# Side-chain changes in a minibinder against a Lahexavirus phage protein

The binder covers a surface of this Lahexavirus phage protein that is built mostly from β-strands. It offers exposed backbone groups and patches of valine, isoleucine and methionine, with charged residues among them. Every structure and outcome described here is computed, and none comes from a measurement.

Target sequence: MRKYNLIRNDQAPMDILAEKFKTDSKDYIFSKYDPVTTYDVVVAIIPVSSVVQITSEEIEAPKRNYKITMMGDKVEHVCAECAVIMEGDMVFLNYDGDYTSFTTVTQLPVNKIIKTEVVD

Starting binder, 90 residues: MTKEEQVEQIKKEFREQVRPIVQRLKKLHGVYISPHFPGAPLTQEDLLLMVEQEKIRRKALKRLKEVMKDSPQGDLNEAKRRIFQIPSHL

Structure prediction before any mutation:
């Protein structure tokens, strides 16, 4: 897994977690393997013309620190390998050592979430 | 209608149904981010759009599984990639 840092024209910098990207005629297409779907999924599509620079680094710790702002300004902190949307919930997952199954760390109803962030 | 024609129809309908969601996410962020994008700061509007997008995907997946119920798992997995990978120009 790589963390891609994009410096963009007249837009805030952007971080993308993905395994790879490719370019078509107009866009960078970032993708990763998704163990939930069992195939590569598109993570983001970014116009080439909007990007000044792409740098990246290998991520040594696969778990991410999520800061979740809930209704009533309550804050939840979740450490998990990924987060996915399932049936109205945001579900935080860890995979087993061979990636054949996953364990739910927690799940939060989307209608109670004001915003989410990855904090390093 | 043949199996291939049904798969193509599911793809067409899925893409038309998700188009307004994809376009709204592009407007909100300046670029398309998917429900599988774990690193972005996301607002409640983003999350609700992504919930709706996932509902549309699951409905299309159910139809696909019915069409391909007698097919090898590898053929089903290839059809999933063909349908659900959003093209850059959507």
């Amino acid at each position: 897994m790589r963390k891609y840092n994009l410096i963009r024209n007249d837009q805030a910098p952007m971080d993308i977690l993905a395994e790879k990207f490719k370019t078509d005629s107009k866009d960078y297409i970032f993708s990763k393997y998704d163990p939930v779907t069992t195939y590569d999924v598109v993570v983001a599509i970014i116009p080439v013309s909007s990007v000044v620079q792409i740098t990246s680094e290998e991520i040594e710790a696969p778990k991410r620190n999520y800061k979740i702002t809930m209704m009533g300004d309550k804050v939840e902190h979740v450490c998990a390998e990924c987060a996915v949307i399932m049936e109205g919930d945001m579900v935080f997952l860890n995979y087993d050592g061979d990636y054949t199954s996953f364990t739910t760390v927690t799940q939060l109803p989307v209608n109670k979430i004001i915003k989410t962030e990855v904090v390093d | 209608m043949t199996k291939e024609e049904q798969v193509e129809q599911i793809k067409k309908e899925f893409r038309e149904q998700v188009r307004p969601i994809v376009q709204r996410l592009k407007k909100l962020h300046g670029v398309y981010i998917s429900p599988h994008f774990p690193g972005a700061p996301l607002t409640q509007e983003d999350l609700l759009l992504m919930v709706e997008q996932e509902k549309i995907r699951r409905k299309a997946l159910k139809r696909l599984k019915e069409v391909m119920k007698d097919s090898p798992q590898g053929d089903l997995n290839e059809a999933k990639r063909r349908i659900f990978q959003i093209p850059s120009h959507l």

In the starting model, a long binder loop hydrogen-bonds to the backbone of target V42, V43, I45 and T116, while binder helix 2 lies over target I85 and V110. Each mutant is made from the current lead, initially this starting design, and compared with it.

## Mutant 1: Q44→Y

With Q44→Y, predicted affinity falls. Binder Q44, in helix 2, hydrogen-bonds to the backbone of target N111 and pairs its main chain with target I114. The mutant cannot be placed reliably on the target, so its contacts offer no explanation. Glutamine stays.

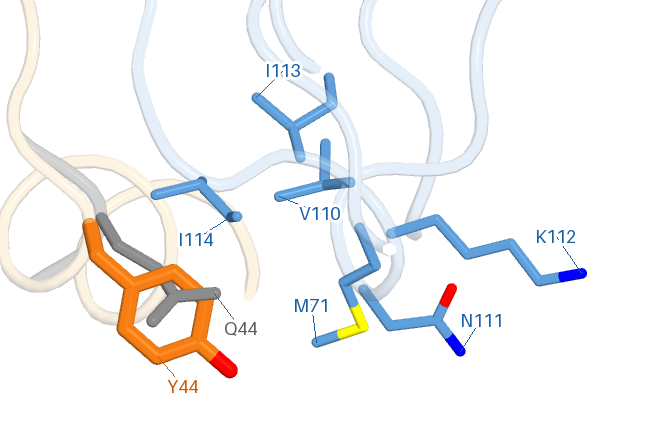
Q44→Y near target N111, I113 and I114, with the old side chain gray, the new one orange and target residues blue. In every panel, a dashed line is a polar contact in that particular model; a bond that most other predictions lack is treated as absent in the text.

## Mutant 2: H36→Q + P41→V + L61→S

Predicted affinity rises sharply with H36→Q + P41→V + L61→S. In the binder loop, H36 touches target V41, whereas Q36 meets target K32 and V84 and bonds through its backbone to target R64. Binder V41 rests against target E117, which proline only grazes. Position 61, in helix 2, has no lasting contact in either form.

Binder E54 also gains contact with target M86 and a hydrogen bond to the backbone of target E87. The wider interface plausibly explains the gain, though no single change can be credited. This mutant becomes the current lead.

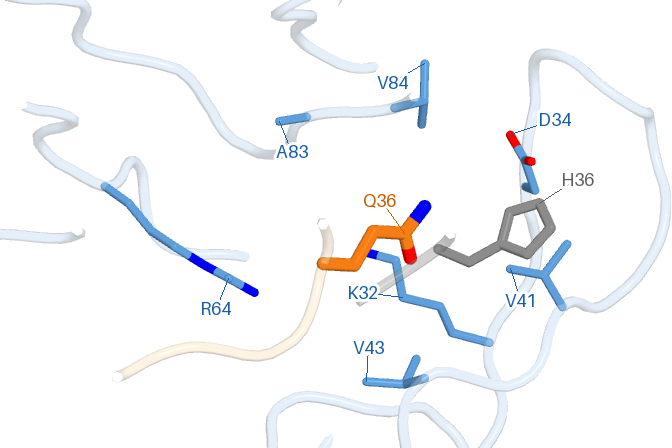
H36→Q among target K32, V41, R64 and V84, with the old binder laid onto the new pose.

## Mutant 3: L42→F

L42→F is expected to help. Both residues make the same main-chain hydrogen bond from the binder loop to target T116, and the ring finds no new partner. Binder Q36 gains contact with target C82, hinting at a small adjustment of the loop, but the cause of the gain is unclear. F42 is carried forward.

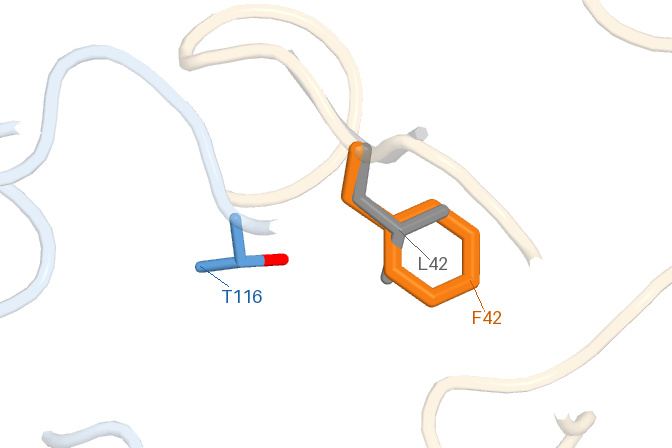
L42→F beside target T116.

## Mutant 4: F37→Y + M50→F

Combining F37→Y + M50→F makes predicted affinity rise. Binder Y37 keeps the loop's contacts with target M14 and I16 but gives up target V43 and A44. In helix 2, F50 settles against target I85, which methionine hardly reaches, and binder R57 now touches and hydrogen-bonds to target Y39.

A broad, rigid ring may cover the nonpolar isoleucine better, although the two changes are not tested separately. Both enter the current lead.

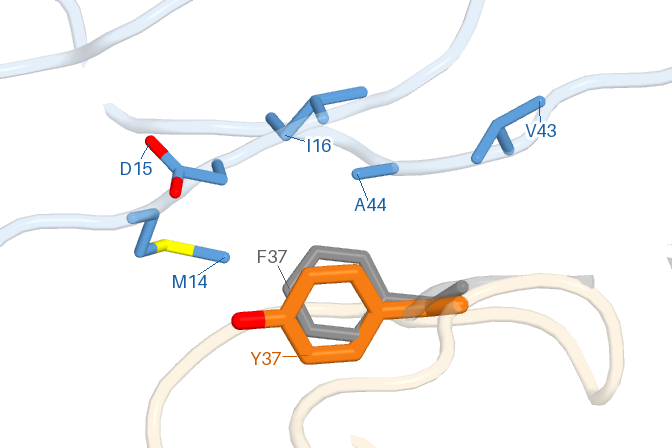
F37→Y with target M14, I16, V43 and A44.

## Mutant 5: Y32→M

Y32→M is expected to hurt greatly. In the binder loop, Y32 lies against target V42 and I45 and pairs with the I45 backbone. Methionine holds no stable contact, and nearby binder S34 loses its hydrogen bonds and packing with target V43. The ring therefore seems to seat this whole stretch against the target strand. Y32 is retained.

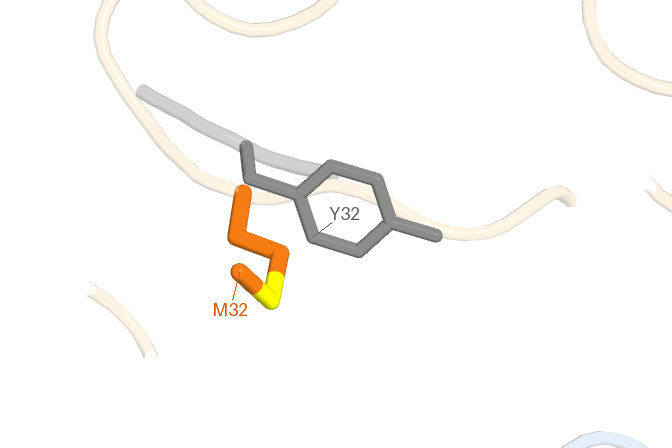
Y32→M, with the old binder laid onto the new pose and no target residue near enough to draw.

## Mutant 6: Y37→F + P38→Y + F50→V

Under Y37→F + P38→Y + F50→V, predicted affinity falls steeply. Locally, little looks amiss: binder F37 regains target V43 and A44, binder Y38 touches target L17 as well as R64, and binder V50 still meets target I85.

However, binder P35 leaves target I85, and binder Q36 loses its packing with target K32 and its hydrogen bond to target D34. Removing a rigid proline may disturb the loop, or valine may cover too little surface. None of the changes is kept.

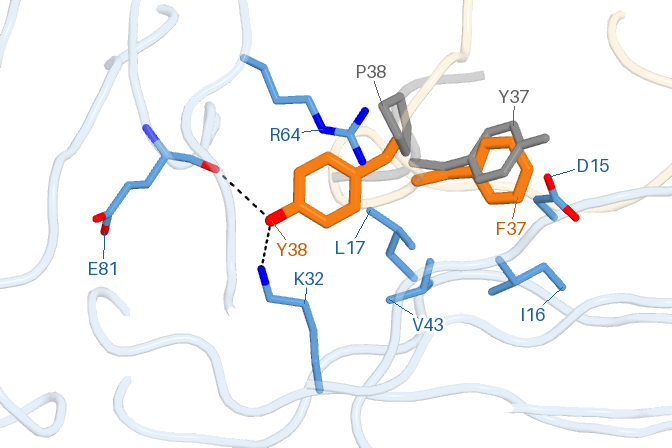
Y37→F and P38→Y near target I16, L17, V43 and R64.

## Mutant 7: S34→A + E54→D + R57→E

S34→A + E54→D + R57→E leaves predicted affinity about level. Binder A34 lacks the hydroxyl bond to target V43 but preserves the main-chain pairing. In helix 2, D54 loses target M86 yet still touches target I85 and bonds to the backbone of target E87. Binder E57 engages target Y39 as arginine does, consistent with tyrosine's ability to both donate and accept hydrogen bonds. Most interactions survive, which probably explains the tolerance. The current lead is unchanged.

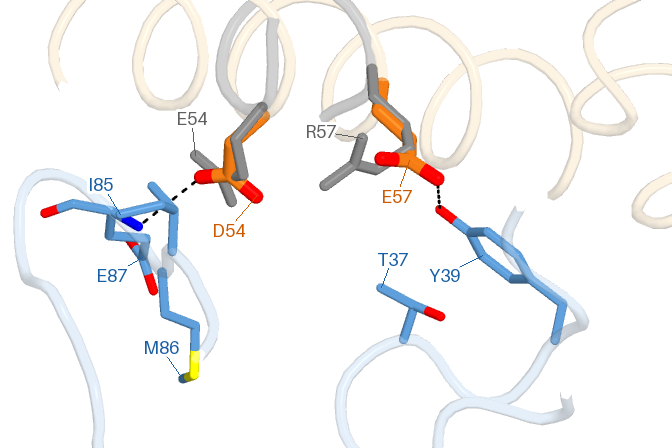
E54→D and R57→E with target Y39, I85, M86 and E87.

## Mutant 8: V51→Q

Predicted affinity falls with V51→Q. From helix 2, valine fits against target I85, G88 and V110; glutamine reaches only I85, and binder L47 also slips off target V110. A longer, polar side chain appears ill suited to this compact nonpolar site. Valine remains.

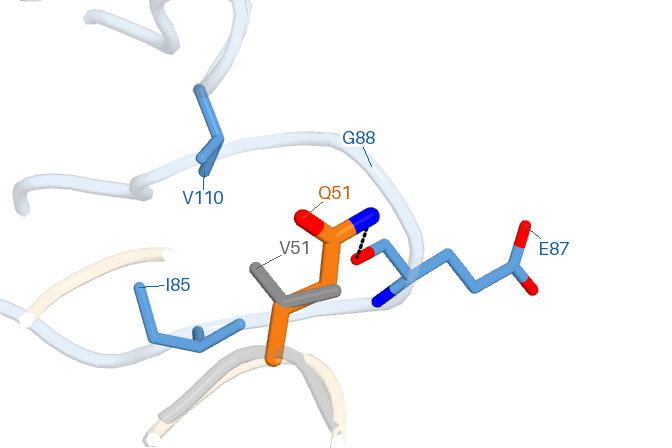
V51→Q among target I85, G88 and V110.

## Mutant 9: V31→A + Q36→H + Y37→L

The set V31→A + Q36→H + Y37→L is expected to hurt badly. Binder A31 still touches target I46. Binder H36 returns to target V41, abandoning glutamine's hydrogen bonds to target K32 and D34 and its contacts with target C82 and V84. Binder L37 keeps target I16 but trades target M14 for V43. Losing the polar network is a plausible cost, though the smaller side chains may contribute. The mutant is dropped.

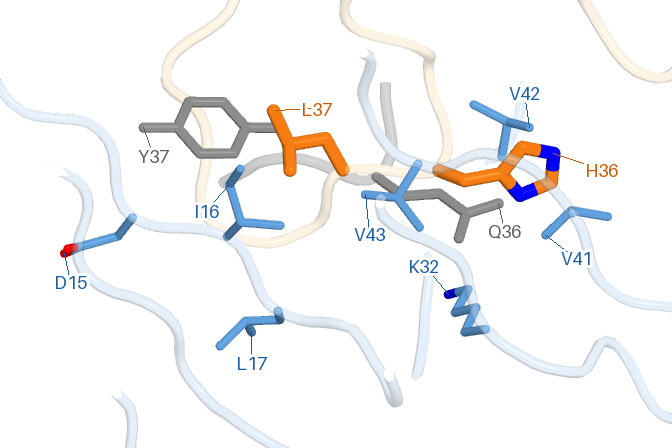
Q36→H and Y37→L near target I16, K32, V41 and V43.

## Mutant 10: Y32→R + L48→Q

With Y32→R + L48→Q, predicted affinity falls a long way. Binder R32 touches target I45 but loses both the backbone pairing there and the contact with target V42, and binder S34 no longer hydrogen-bonds to target V43. In helix 2, Q48 only brushes target V110, where leucine makes steady contact. Both changes put strongly polar groups over nonpolar surface, a likely penalty, and neither is adopted.

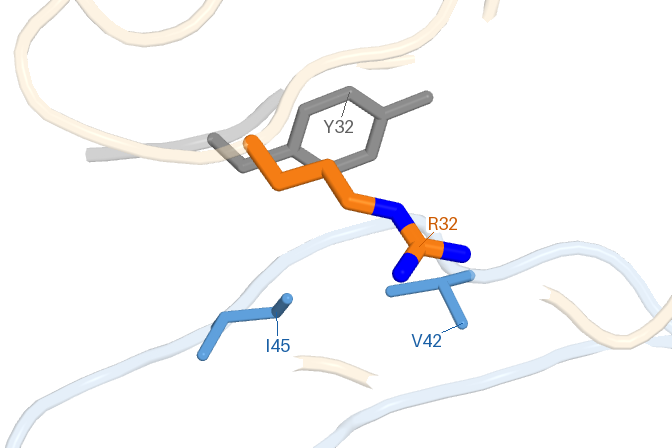
Y32→R beside target V42 and I45.

## Mutant 11: Y32→I + V41→Y

Y32→I + V41→Y brings a large fall in predicted affinity. Binder I32 preserves the pairing with target I45 but misses target V42, while binder Y41 meets target K115 and E117 just as valine does. Binder A40 gains a main-chain bond to target V118, but binder S34 loses a bond to target V43, and binder Q36 loses packing with target K32 and C82. The loop may be shifting under either change. The current lead stands.

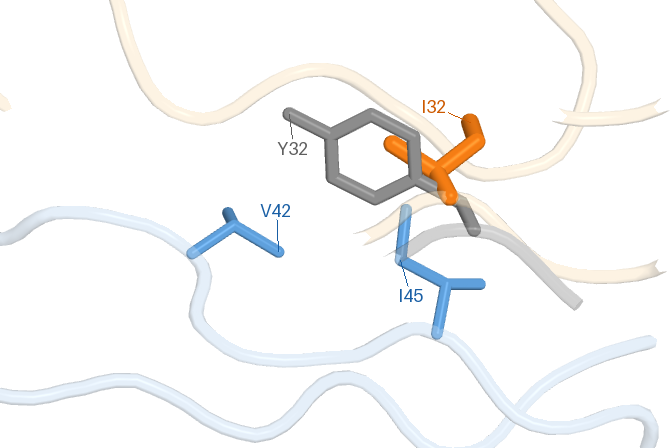
Y32→I beside target V42 and I45.

## Mutant 12: Y37→L + E54→G + R57→E

Together, Y37→L + E54→G + R57→E are expected to hurt severely. Binder L37 again exchanges target M14 for V43. Binder G54 loses glutamate's hold on target I85, M86 and E87, and binder E57 keeps only the hydrogen bond to target Y39. Since E57 is tolerated in mutant 7, the other two changes are likelier causes. All are discarded.

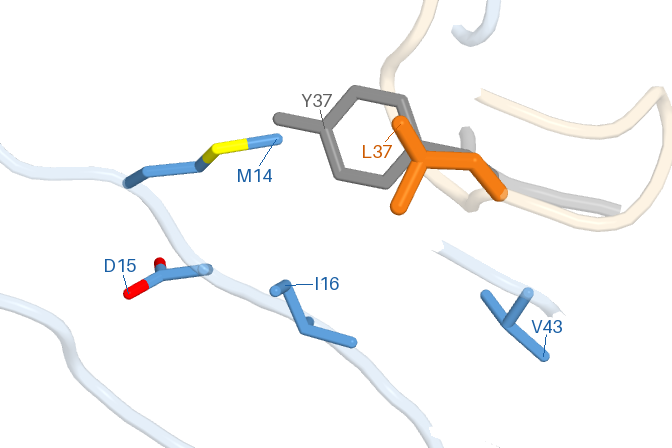
Y37→L with target M14, I16 and V43.

## Mutant 13: L47→D

Predicted affinity falls sharply with L47→D. This helix 2 leucine nestles among target M90, V110 and I113, which aspartate scarcely reaches. A short, charged side chain is costly to strip of water, and this hydrophobic patch probably offers nothing in return. Leucine stays.

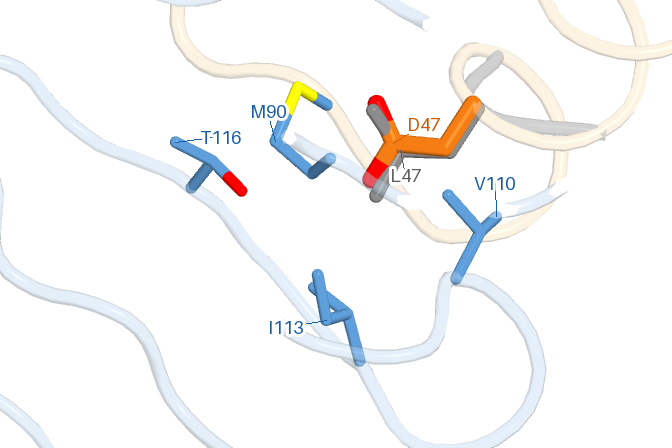
L47→D among target M90, V110, I113 and T116.

## Mutant 14: V41→Y + F42→H + S88→L

V41→Y + F42→H + S88→L is expected to hurt substantially. Binder positions 41 and 42 keep their contacts. Near the binder's C-terminus, S88 hydrogen-bonds to target D24 and touches target D27, whereas leucine lies against target V42 and I45.

Binder Y32 uses that same patch, so the relocated tail may crowd the loop. Yet V41→Y also appears in mutant 11, with similar losses at binder S34 and Q36, and may share the blame. Nothing is carried forward.

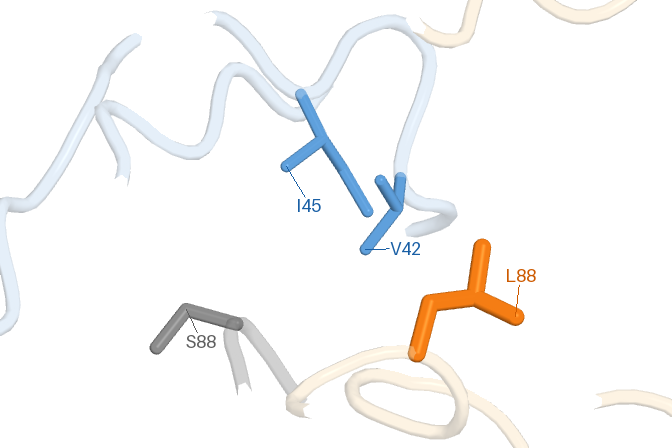
S88→L with target V42 and I45, the old binder laid onto the new pose.

## Mutant 15: E54→G

For E54→G alone, predicted affinity falls steeply. Glycine gives up the contacts with target I85 and M86 and the hydrogen bond to the backbone of target E87, and binder V51 parts from target G88. Its flexibility may also weaken helix 2. This change could account for much of the loss in mutant 12. Glutamate is retained.

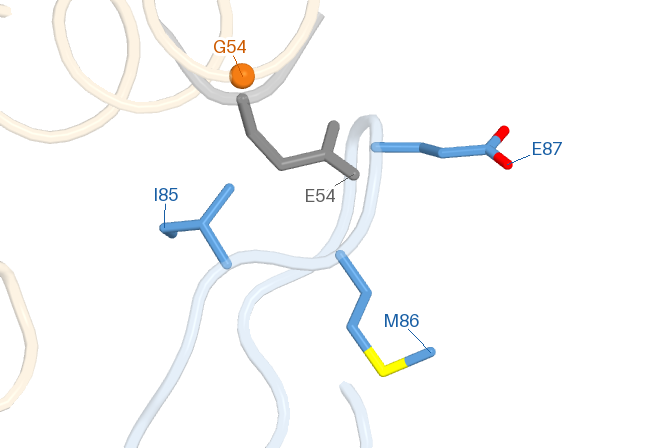
E54→G next to target I85, M86 and E87.

## Mutant 16: E54→R

E54→R is expected to hurt greatly. Binder R54 touches target M86 and bonds to the backbone of target I85, but loses the I85 packing and the bond to target E87. Binder R58 gains a salt bridge with target E87, while binder Q36 loses target D34 and C82. Read alongside aspartate and glycine, this suggests that the site prefers a carboxylate, which can accept a backbone hydrogen bond as arginine's side chain cannot. The change is not kept.

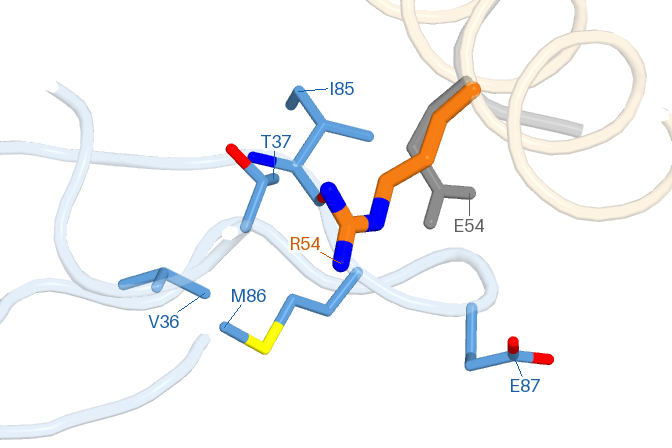
E54→R near target T37, I85, M86 and E87.

## The final design

The best design overall is mutant 4, carrying H36→Q + F37→Y + P41→V + L42→F + M50→F + L61→S. Its predicted affinity is far above that of the start, and its interface is modelled with confidence.

Final sequence: MTKEEQVEQIKKEFREQVRPIVQRLKKLHGVYISPQYPGAVFTQEDLLLFVEQEKIRRKASKRLKEVMKDSPQGDLNEAKRRIFQIPSHL

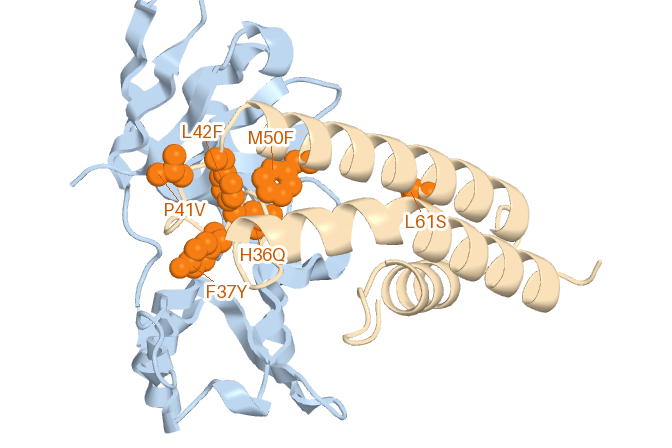
The whole final complex, with the target pale blue, the binder pale orange and side chains that differ from the start as orange spheres.

## What this target wants from a binder

The predictions favor main-chain pairing from binder positions 32, 34, 42 and 44 to target I45, V43, T116 and I114, respectively. Within that framework they prefer tyrosine at 32, spanning target V42 and I45, phenylalanine over leucine at 42, and glutamine over tyrosine at 44.

On helix 2, they favor aliphatic side chains at 47 and 51 for the nonpolar surface around target I85, M90, V110 and I113, and an acidic residue at 54 for the backbone of target E87.

Support for binder Q36, Y37, P38, V41, L48, F50 and S88 comes only from combined changes. It suggests hydrogen-bonding groups facing target K32, D34 and D24, and hydrophobic cover over target M14, I16, I85 and V110. Alanine at binder position 34, aspartate at 54 and glutamate at 57 appear tolerated together.

The predictions argue against removing the ring at binder position 32, placing polar or charged groups at 47 or 51, and using glycine or arginine at 54. They also disfavor combinations that gain a new contact while loosening the loop's existing hold on the target.